# Editing a minibinder against an exonuclease domain from Marinobacterium

This site on an exonuclease domain-containing protein from Marinobacterium posed a mixed chemical problem. It combined aromatic and aliphatic side chains, exposed loop backbone and many acidic groups. A binder had to cover the nonpolar surface without depriving nearby polar groups of water or bonding partners.

Target sequence: MDIICLDFEASGLGTSSYPIEVAWRDAGSGEQDSFLIDPQSVPGWTHWDEVAEGIHGLAREELHDQGVTAAAACWRLNRALEGKMVYCDALEFDHFWMRRLYDAAQMRPLFQLRGLEVLLSAVQRQRFLDAIECQDRNHRALDDVADLISALQYAYQKA

Starting minibinder, 64 residues: MIRRVTEKLVKRIEERGITDKKEVYEIAKEAFFQMAGNVDPEEQERLLQAFIREVFELFDHRNR

Folding the sequences together gives this model.
């Protein structure tokens, strides 16, 4: 399966939210990457929702200690994904967070982002959702992209 | 992140025995705004509707 999946973790859900972790994995090559983004590198990235923290499990201190700058994040993604079609589970949110990141870095993404639903028929989408429902307690972006790839593999199996 | 948020919310809705779609909509809207900041009204509305769509896709799947 020659598909690249990407996922973000974010400070919250609204338009004040920003990405704090990104991961991607190429299901064909097995290449992957994941890293934290330090919001202190961007003035005004101060929104923090505690319910979202309960979902992603990341502490602000961890982001400060281990996160890269917004510019370094965009460079790292562009270098790895240039010219590729990259798929995500919730396009409107992941695309919004990608724009927040690239606007903060004053850069342009060099890859395309699409919703992974375009890869699935209606029947395959239902199988995908079945597989997602069986997955439990994943906390981080890399785990989420691995789960997306597993669910896509399940959805493609003969019914 | 969004998938885990919507899964958690739909599980809560099911645990409360809620099946009325108007009530599901209001619960999802409240959950979104609890996690949302103060922002551009047009973009916020777009994200809200995207969130609602994700919640109902999962809710409808689990109740088919």

All structures and outcomes here came from computational prediction, not from measurement.

At the start, the binder's N-terminus and first helix met both acidic and hydrophobic target residues. Its second helix lay against target Leu13, and its third ran past target Phe96 and Phe93 toward Leu129. Each step applied edits chosen by a script to the working design, meaning the best design up to that point, and was compared with it.

## Step 1: E43M + R62K

Both edits lay in the binder's third helix. Glu43 touched target Thr15 and Phe96 and formed a salt bridge with Arg99, while binder Arg62 paired with target Glu133.

Predicted affinity was about the same, so the starting sequence remained the working design. Met43 kept the packing but lost the salt bridge, and Lys62 preserved its charge pair. The bridge to Arg99 may therefore have contributed little.

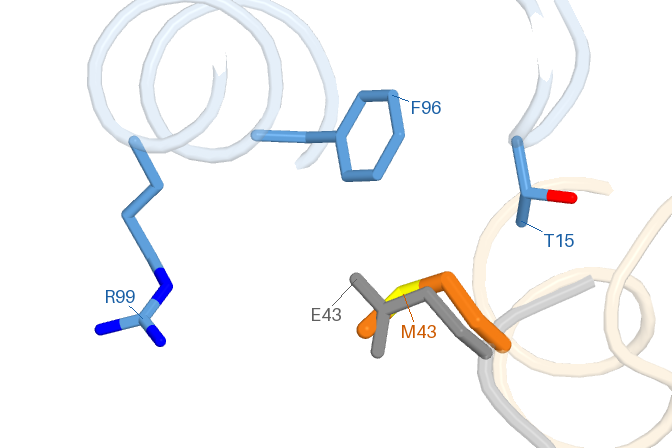
E43M beside target Thr15, Phe96 and Arg99, with the old side chain in gray, the new one in orange and target residues in blue. In every panel, a dashed line is a polar contact in that particular model; the description keeps to bonds found in a majority of the models.

## Step 2: I2V + R62E

Ile2, in the binder's first helix, sat among target Leu13, Ala90, Phe93 and Trp97. The other edit reversed the charge of binder Arg62, the partner of target Glu133.

Together they were predicted to strengthen binding, and both entered the working design. Val2, shorter by a carbon, withdrew from Leu13 but kept its other neighbours. Glu62 placed a negative charge near Glu133, which is normally unfavorable. A better fit of valine was thus the more plausible explanation, although the pair did not isolate it.

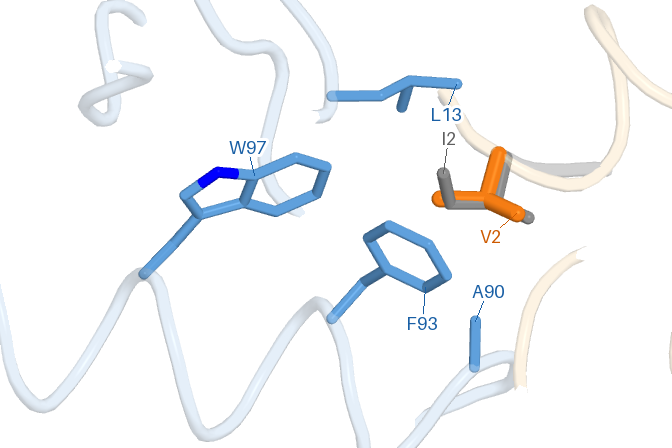
I2V among target Leu13, Ala90, Phe93 and Trp97.

## Step 3: V2W + R64H

Binder Val2 rested against target Ala90, Phe93 and Trp97. At the binder's C-terminus, Arg64 only grazed target Gln126.

Predicted affinity was far lower, and the edits were dropped. Trp2 reached target Leu13 but left Ala90, and His64 found no lasting partner. Binder Gln44 also lost its hydrogen bond to the backbone of target Thr15. The bulky indole may have shifted how the binder sat, though a role for His64 could not be excluded.

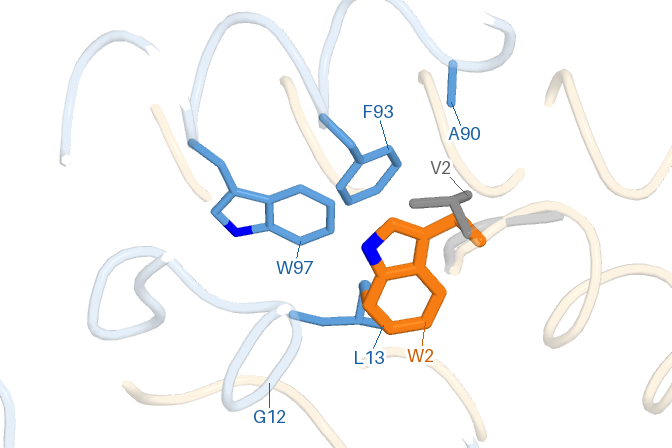
V2W with target Gly12, Leu13, Ala90, Phe93 and Trp97.

## Step 4: N38T + H61Y

The backbone of binder loop residue Asn38 was hydrogen-bonded to target Ser16. In the binder's third helix, His61 hydrogen-bonded to target Gln126 and Asp130 and lay against Leu129.

This pair was predicted to weaken binding and was not kept. Thr38 only brushed target Thr15 and Ser16. Tyr61 retained Leu129 and Asp130 and reached target Glu133, but gave up Gln126. The lost hydrogen bonding at either position could have accounted for the decline.

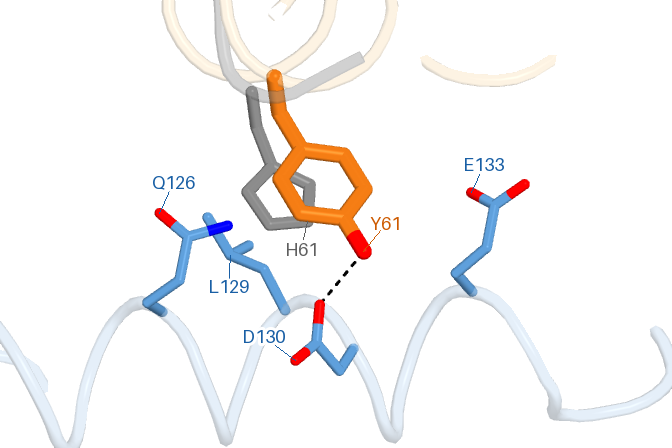
H61Y near target Gln126, Leu129, Asp130 and Glu133.

## Step 5: M1I + R3Y

Binder Met1 made backbone hydrogen bonds with target Asp7 and Phe8 and nestled among Glu9, Ala10, Gly12, Leu13, Ala52 and Trp97. Arg3, in the binder's first helix, paired with target Asp89 and touched Ile132, though it also lay near the like-charged Arg125.

The edits were predicted to diminish binding, leaving the working design unchanged. Ile1 retained only Ala52 and Trp97, and Tyr3 only Ile132. Binder Arg4 also lost its hydrogen bond to the backbone of target Ile55 and its packing against Asp144. Branched isoleucine may have fitted less well than flexible methionine, and removing a positive charge near Asp89 may have added to the cost.

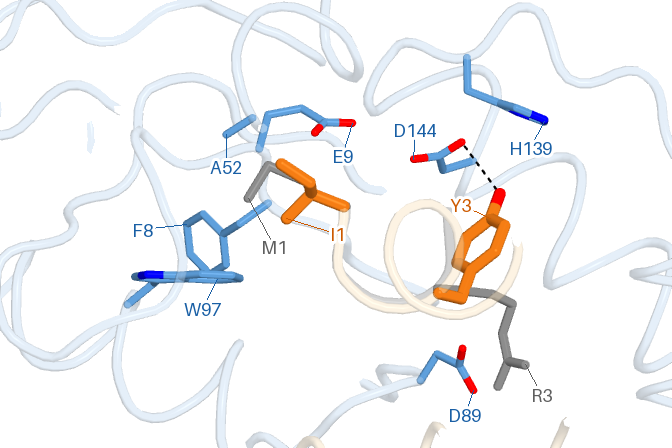
M1I + R3Y with target Phe8, Glu9, Ala52, Asp89, Trp97, His139 and Asp144.

## Step 6: E57V

Glu57, in the binder's third helix, formed a salt bridge with target Arg125 and leaned on Leu129.

Predicted binding hardly moved, and glutamate stayed. Val57 kept the Leu129 contact without the bridge. Elsewhere, binder Arg3 moved away from target Arg125, while binder Arg46 approached target Arg99. The bridge seemed dispensable, as is common where water competes for both charges.

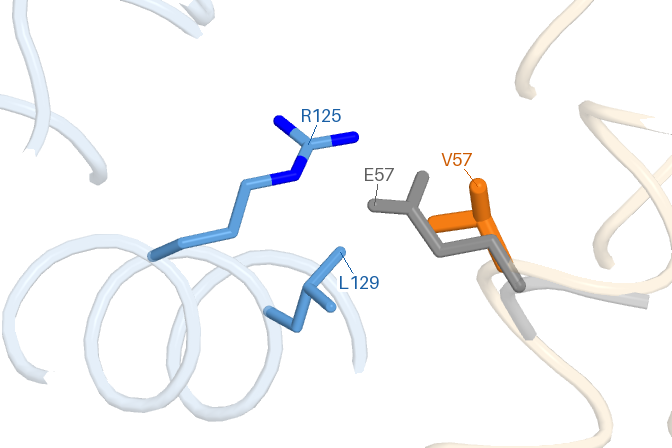
E57V beside target Arg125 and Leu129.

## Step 7: A50E

Midway along the binder's third helix, Ala50 sat against target Glu92 and Phe93.

With glutamate there, predicted affinity was lower, so alanine was retained. Glu50 kept both neighbours and added a hydrogen bond to the backbone of target Leu91. Binder Val39 gained a backbone hydrogen bond to target Thr15, while binder Gln44 lost its bond to that residue. Confining a carboxylate beside acidic Glu92 and an aromatic ring probably cost more than the new contacts repaid.

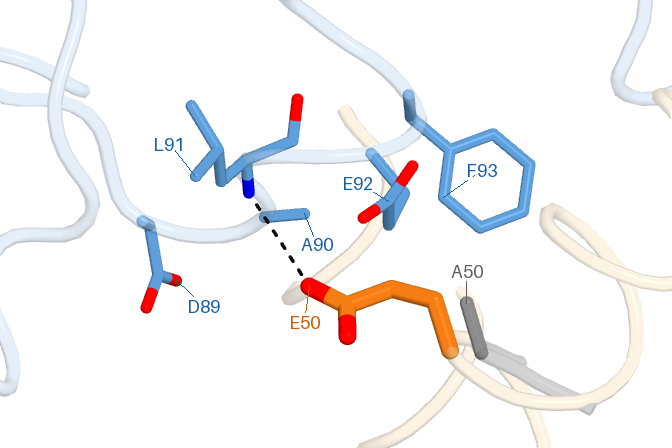
A50E alongside target Asp89, Ala90, Leu91, Glu92 and Phe93.

## Step 8: V2M + H61N

Binder Val2 contacted target Ala90, Phe93 and Trp97, and binder His61 engaged target Gln126, Leu129 and Asp130.

The combination was predicted to weaken binding and was set aside. Met2 added target Leu13 to valine's contacts, Asn61 lost Gln126, and binder Gln44 again lost its bond to target Thr15. Extra bulk at position 2 and the loss of Gln126 each echoed earlier steps, so either could have been responsible.

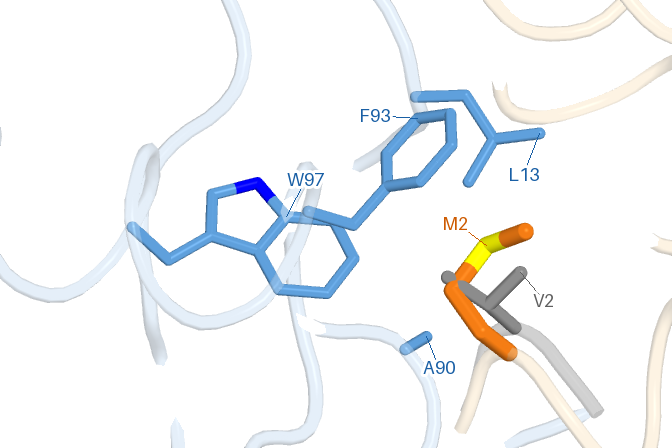
V2M among target Leu13, Ala90, Phe93 and Trp97.

## Step 9: V5I + V39A

Val5, in the binder's first helix, touched target Ile55. Binder loop residue Val39 lay against target Thr15 and Ser16.

These edits were predicted to boost binding, and both were carried forward. Ile5 spanned target Ile55 and Leu13, while Ala39 kept only Thr15. Isoleucine's extra carbon plausibly filled a hydrophobic gap, but the smaller loop residue may also have helped.

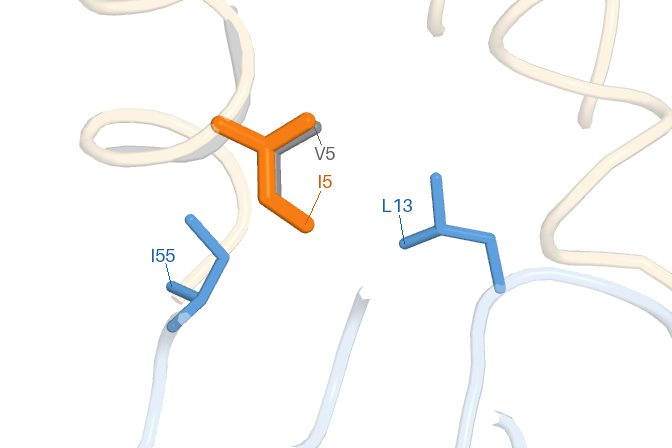
V5I with target Leu13 and Ile55.

## Step 10: A36Y + E62Q

Ala36, in the binder's second helix, made only glancing contact with target Leu13, Gly14, Ser16 and His47. Binder Glu62 sat near the like charge of target Glu133.

Predicted affinity was much lower, and neither edit was kept. Gln62 gained a hydrogen bond to Glu133, whereas Tyr36 merely skimmed Gly14. Backbone hydrogen bonds from binder Met1 to target Phe8 and from binder Met35 to target Leu13 disappeared, as did Met1's contact with target Trp97. The likeliest reading was that tyrosine lacked room beside the target loop, although it was not tested alone.

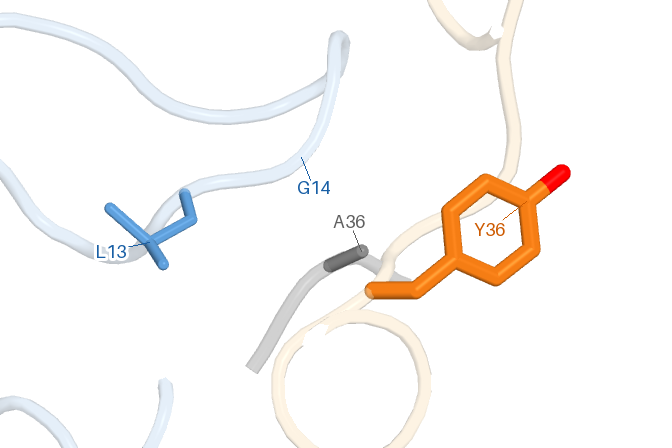
A36Y next to target Leu13 and Gly14.

## Step 11: R4H

Arg4, in the binder's first helix, formed salt bridges with target Glu9 and Asp144 and hydrogen bonds to the backbones of Ile55 and His139.

Histidine left predicted affinity essentially unchanged, and the working design kept arginine. His4 still lay against Ile55 and made hydrogen bonds to His139 and Asp144, which may have offset the lost salt bridges. Binder Met1 lost its backbone bond with target Phe8 here too, so that loss alone was unlikely to explain step 10.

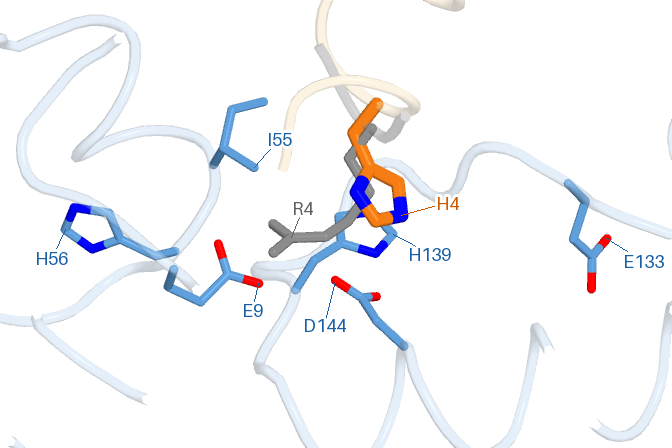
R4H with target Glu9, Ile55, His56, Glu133, His139 and Asp144.

## Step 12: E43A

In the working design, binder Glu43 touched target Thr15 and still paired with Arg99.

Shortening it to alanine was predicted to strengthen binding, and the edit was adopted. Ala43 scarcely reached Thr15, while a salt bridge appeared elsewhere between binder Glu7 and target Arg137. The local contacts did not explain the gain. Methionine had also removed the charge, without benefit in the paired edit of step 1, so alanine's small size or strong helix preference may have mattered.

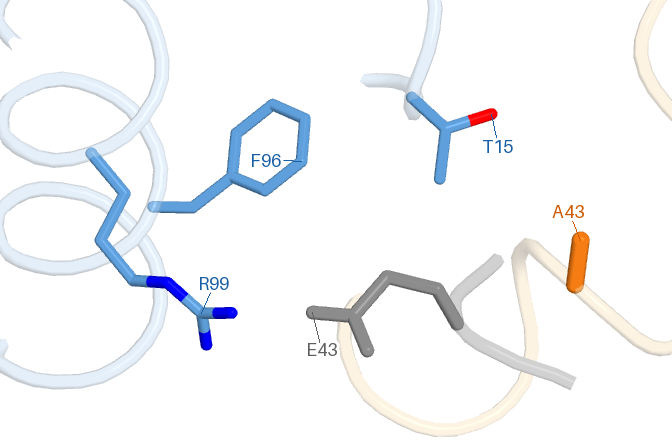
E43A near target Thr15, Phe96 and Arg99.

## Step 13: M35I + E62R

Met35, in the binder's second helix, touched target Leu13, Asp49 and Val51 and made backbone hydrogen bonds with Leu13 and His47. Binder Glu62 still faced target Glu133.

No clear change in binding was predicted, and the working design stood. Ile35 added packing against target Gly12 but lost the Leu13 hydrogen bond. Arg62 restored the salt bridge to Glu133. Either both effects were small or they cancelled.

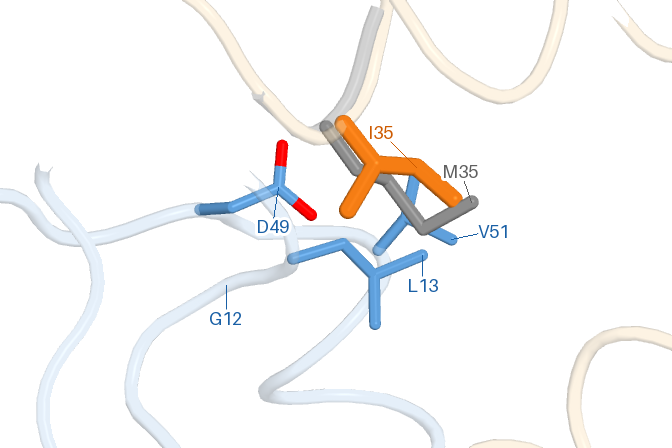
M35I among target Gly12, Leu13, Asp49 and Val51.

## Step 14: M35I + Q44N

Binder Met35, lying against target Leu13, Asp49 and Val51, was now edited together with Gln44 of the binder's third helix. Gln44 touched target Gly14 and hydrogen-bonded to the backbone of Thr15.

Predicted affinity stayed level, so the pair was not adopted. Ile35 gained target Gly12 but lost its backbone hydrogen bonds. Asn44 preserved glutamine's contacts and bonded to the Thr15 side chain as well, suggesting that a shorter amide could serve here.

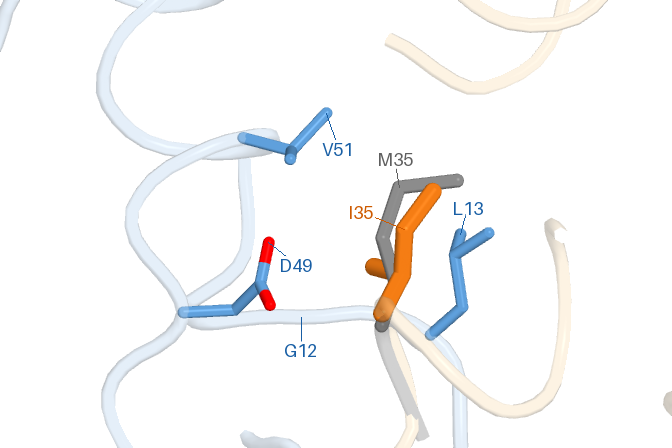
M35I beside target Gly12, Leu13, Asp49 and Val51.

## Step 15: M35I

This step isolated the replacement of binder Met35, with its side-chain packing and its backbone bonds to target Leu13 and His47.

The edit was predicted neither to boost nor to diminish binding appreciably, and methionine remained. Ile35 again traded those bonds for contact with target Gly12, and binder Met1 lost its backbone bonds to target Asp7 and Phe8. Nonpolar coverage seemed to matter more than any of these bonds. The result also implied that E62R and Q44N had done little in steps 13 and 14.

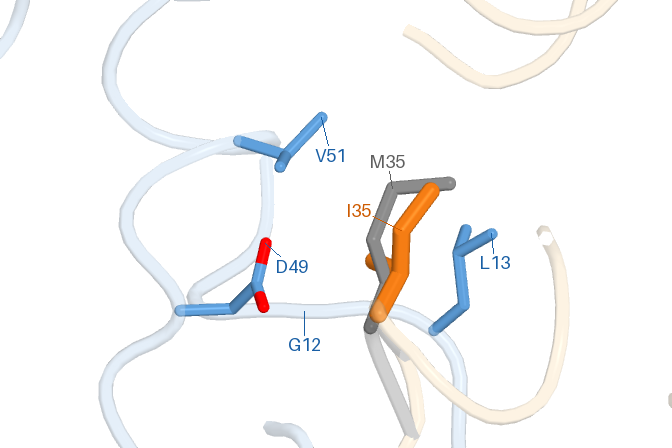
M35I with target Gly12, Leu13, Asp49 and Val51.

## Step 16: K8R + Q34R

Lys8, in the binder's first helix, rested on target Ile55. Gln34, in its second helix, lightly touched target Asp49.

The predicted affinity was similar, and neither edit was carried forward. Arg8 kept Ile55, while Arg34 only brushed target Asp49 and Val51 and formed no salt bridge. The bridge from binder Glu7 to target Arg137 was lost. Extra positive charge at this edge apparently offered little without a close partner.

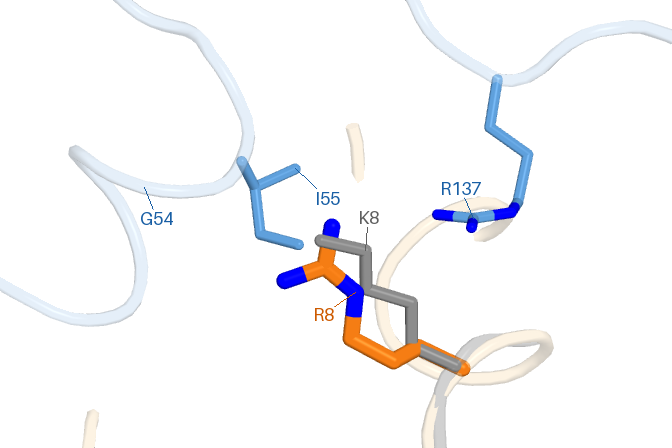
K8R near target Gly54, Ile55 and Arg137.

## Step 17: N38V + F51I

Binder loop residue Asn38 by now made only faint contact with target Ser16. Phe51, in the binder's third helix, lay against target Leu13 and Phe93.

The pair was predicted to weaken binding greatly and was discarded. Val38 made a backbone hydrogen bond to Ser16, but Ile51 no longer reached Leu13, and binder Leu47 lost target Thr15. Removing a ring that spanned both hydrophobic residues was a likely cause. However, both steps that replaced Asn38 fared worse, so the loop edit may have contributed.

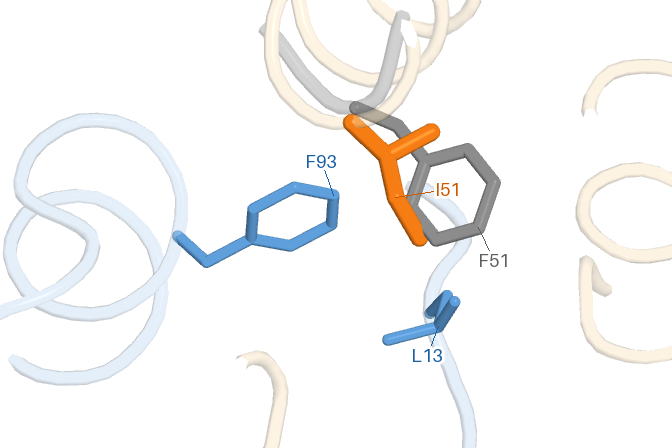
F51I beside target Leu13 and Phe93.

## The design with I2V + V5I + V39A + E43A + R62E

The best design overall was the working design reached in step 12. Its predicted affinity was far higher than that of the starting design, and its interface was modelled with confidence.

Final sequence: MVRRITEKLVKRIEERGITDKKEVYEIAKEAFFQMAGNADPEAQERLLQAFIREVFELFDHENR

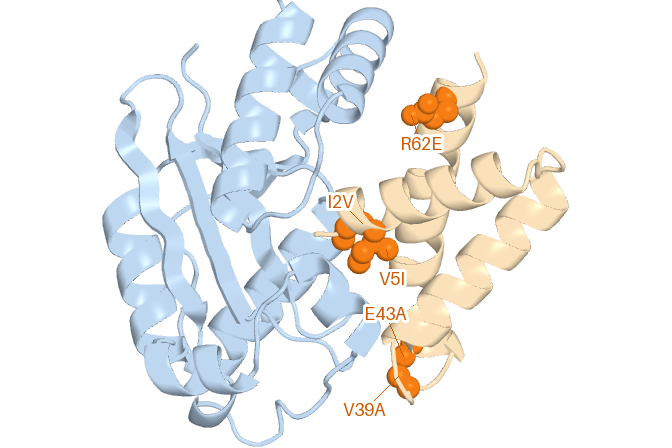
The whole final complex, with the target in pale blue, the binder in pale orange and the side chains that differ from the start as orange spheres.

## What the predictions favored at this site

The predictions favored closely fitted nonpolar side chains over target Leu13, Ile55, Phe93 and Trp97. Binder Met1, Val2, Ile5, Phe32, Met35, Leu47 and Phe51 supplied this surface. Paired edits pointed to a flexible methionine at position 1, a compact valine at 2, isoleucine at 5 and an aromatic ring at 51. Position 35 accepted either methionine or isoleucine.

Around that core, the favored designs kept binder Arg3 near target Asp89, a hydrogen-bond donor at binder position 4 near target Asp144, and an amide at binder position 44 beside target Thr15. They also kept binder His61, which reached both Gln126 and Asp130 of the target. Salt bridges from binder positions 4, 43, 57 and 62 appeared replaceable or dispensable.

Alanine was favored over glutamate at binder positions 43 and 50 and, on less direct evidence, suited positions 36 and 39. The predictions argued against bulk at positions 2 and 36, a carboxylate at 50, and replacements at 51 or 61 that gave up target Leu13 or Gln126.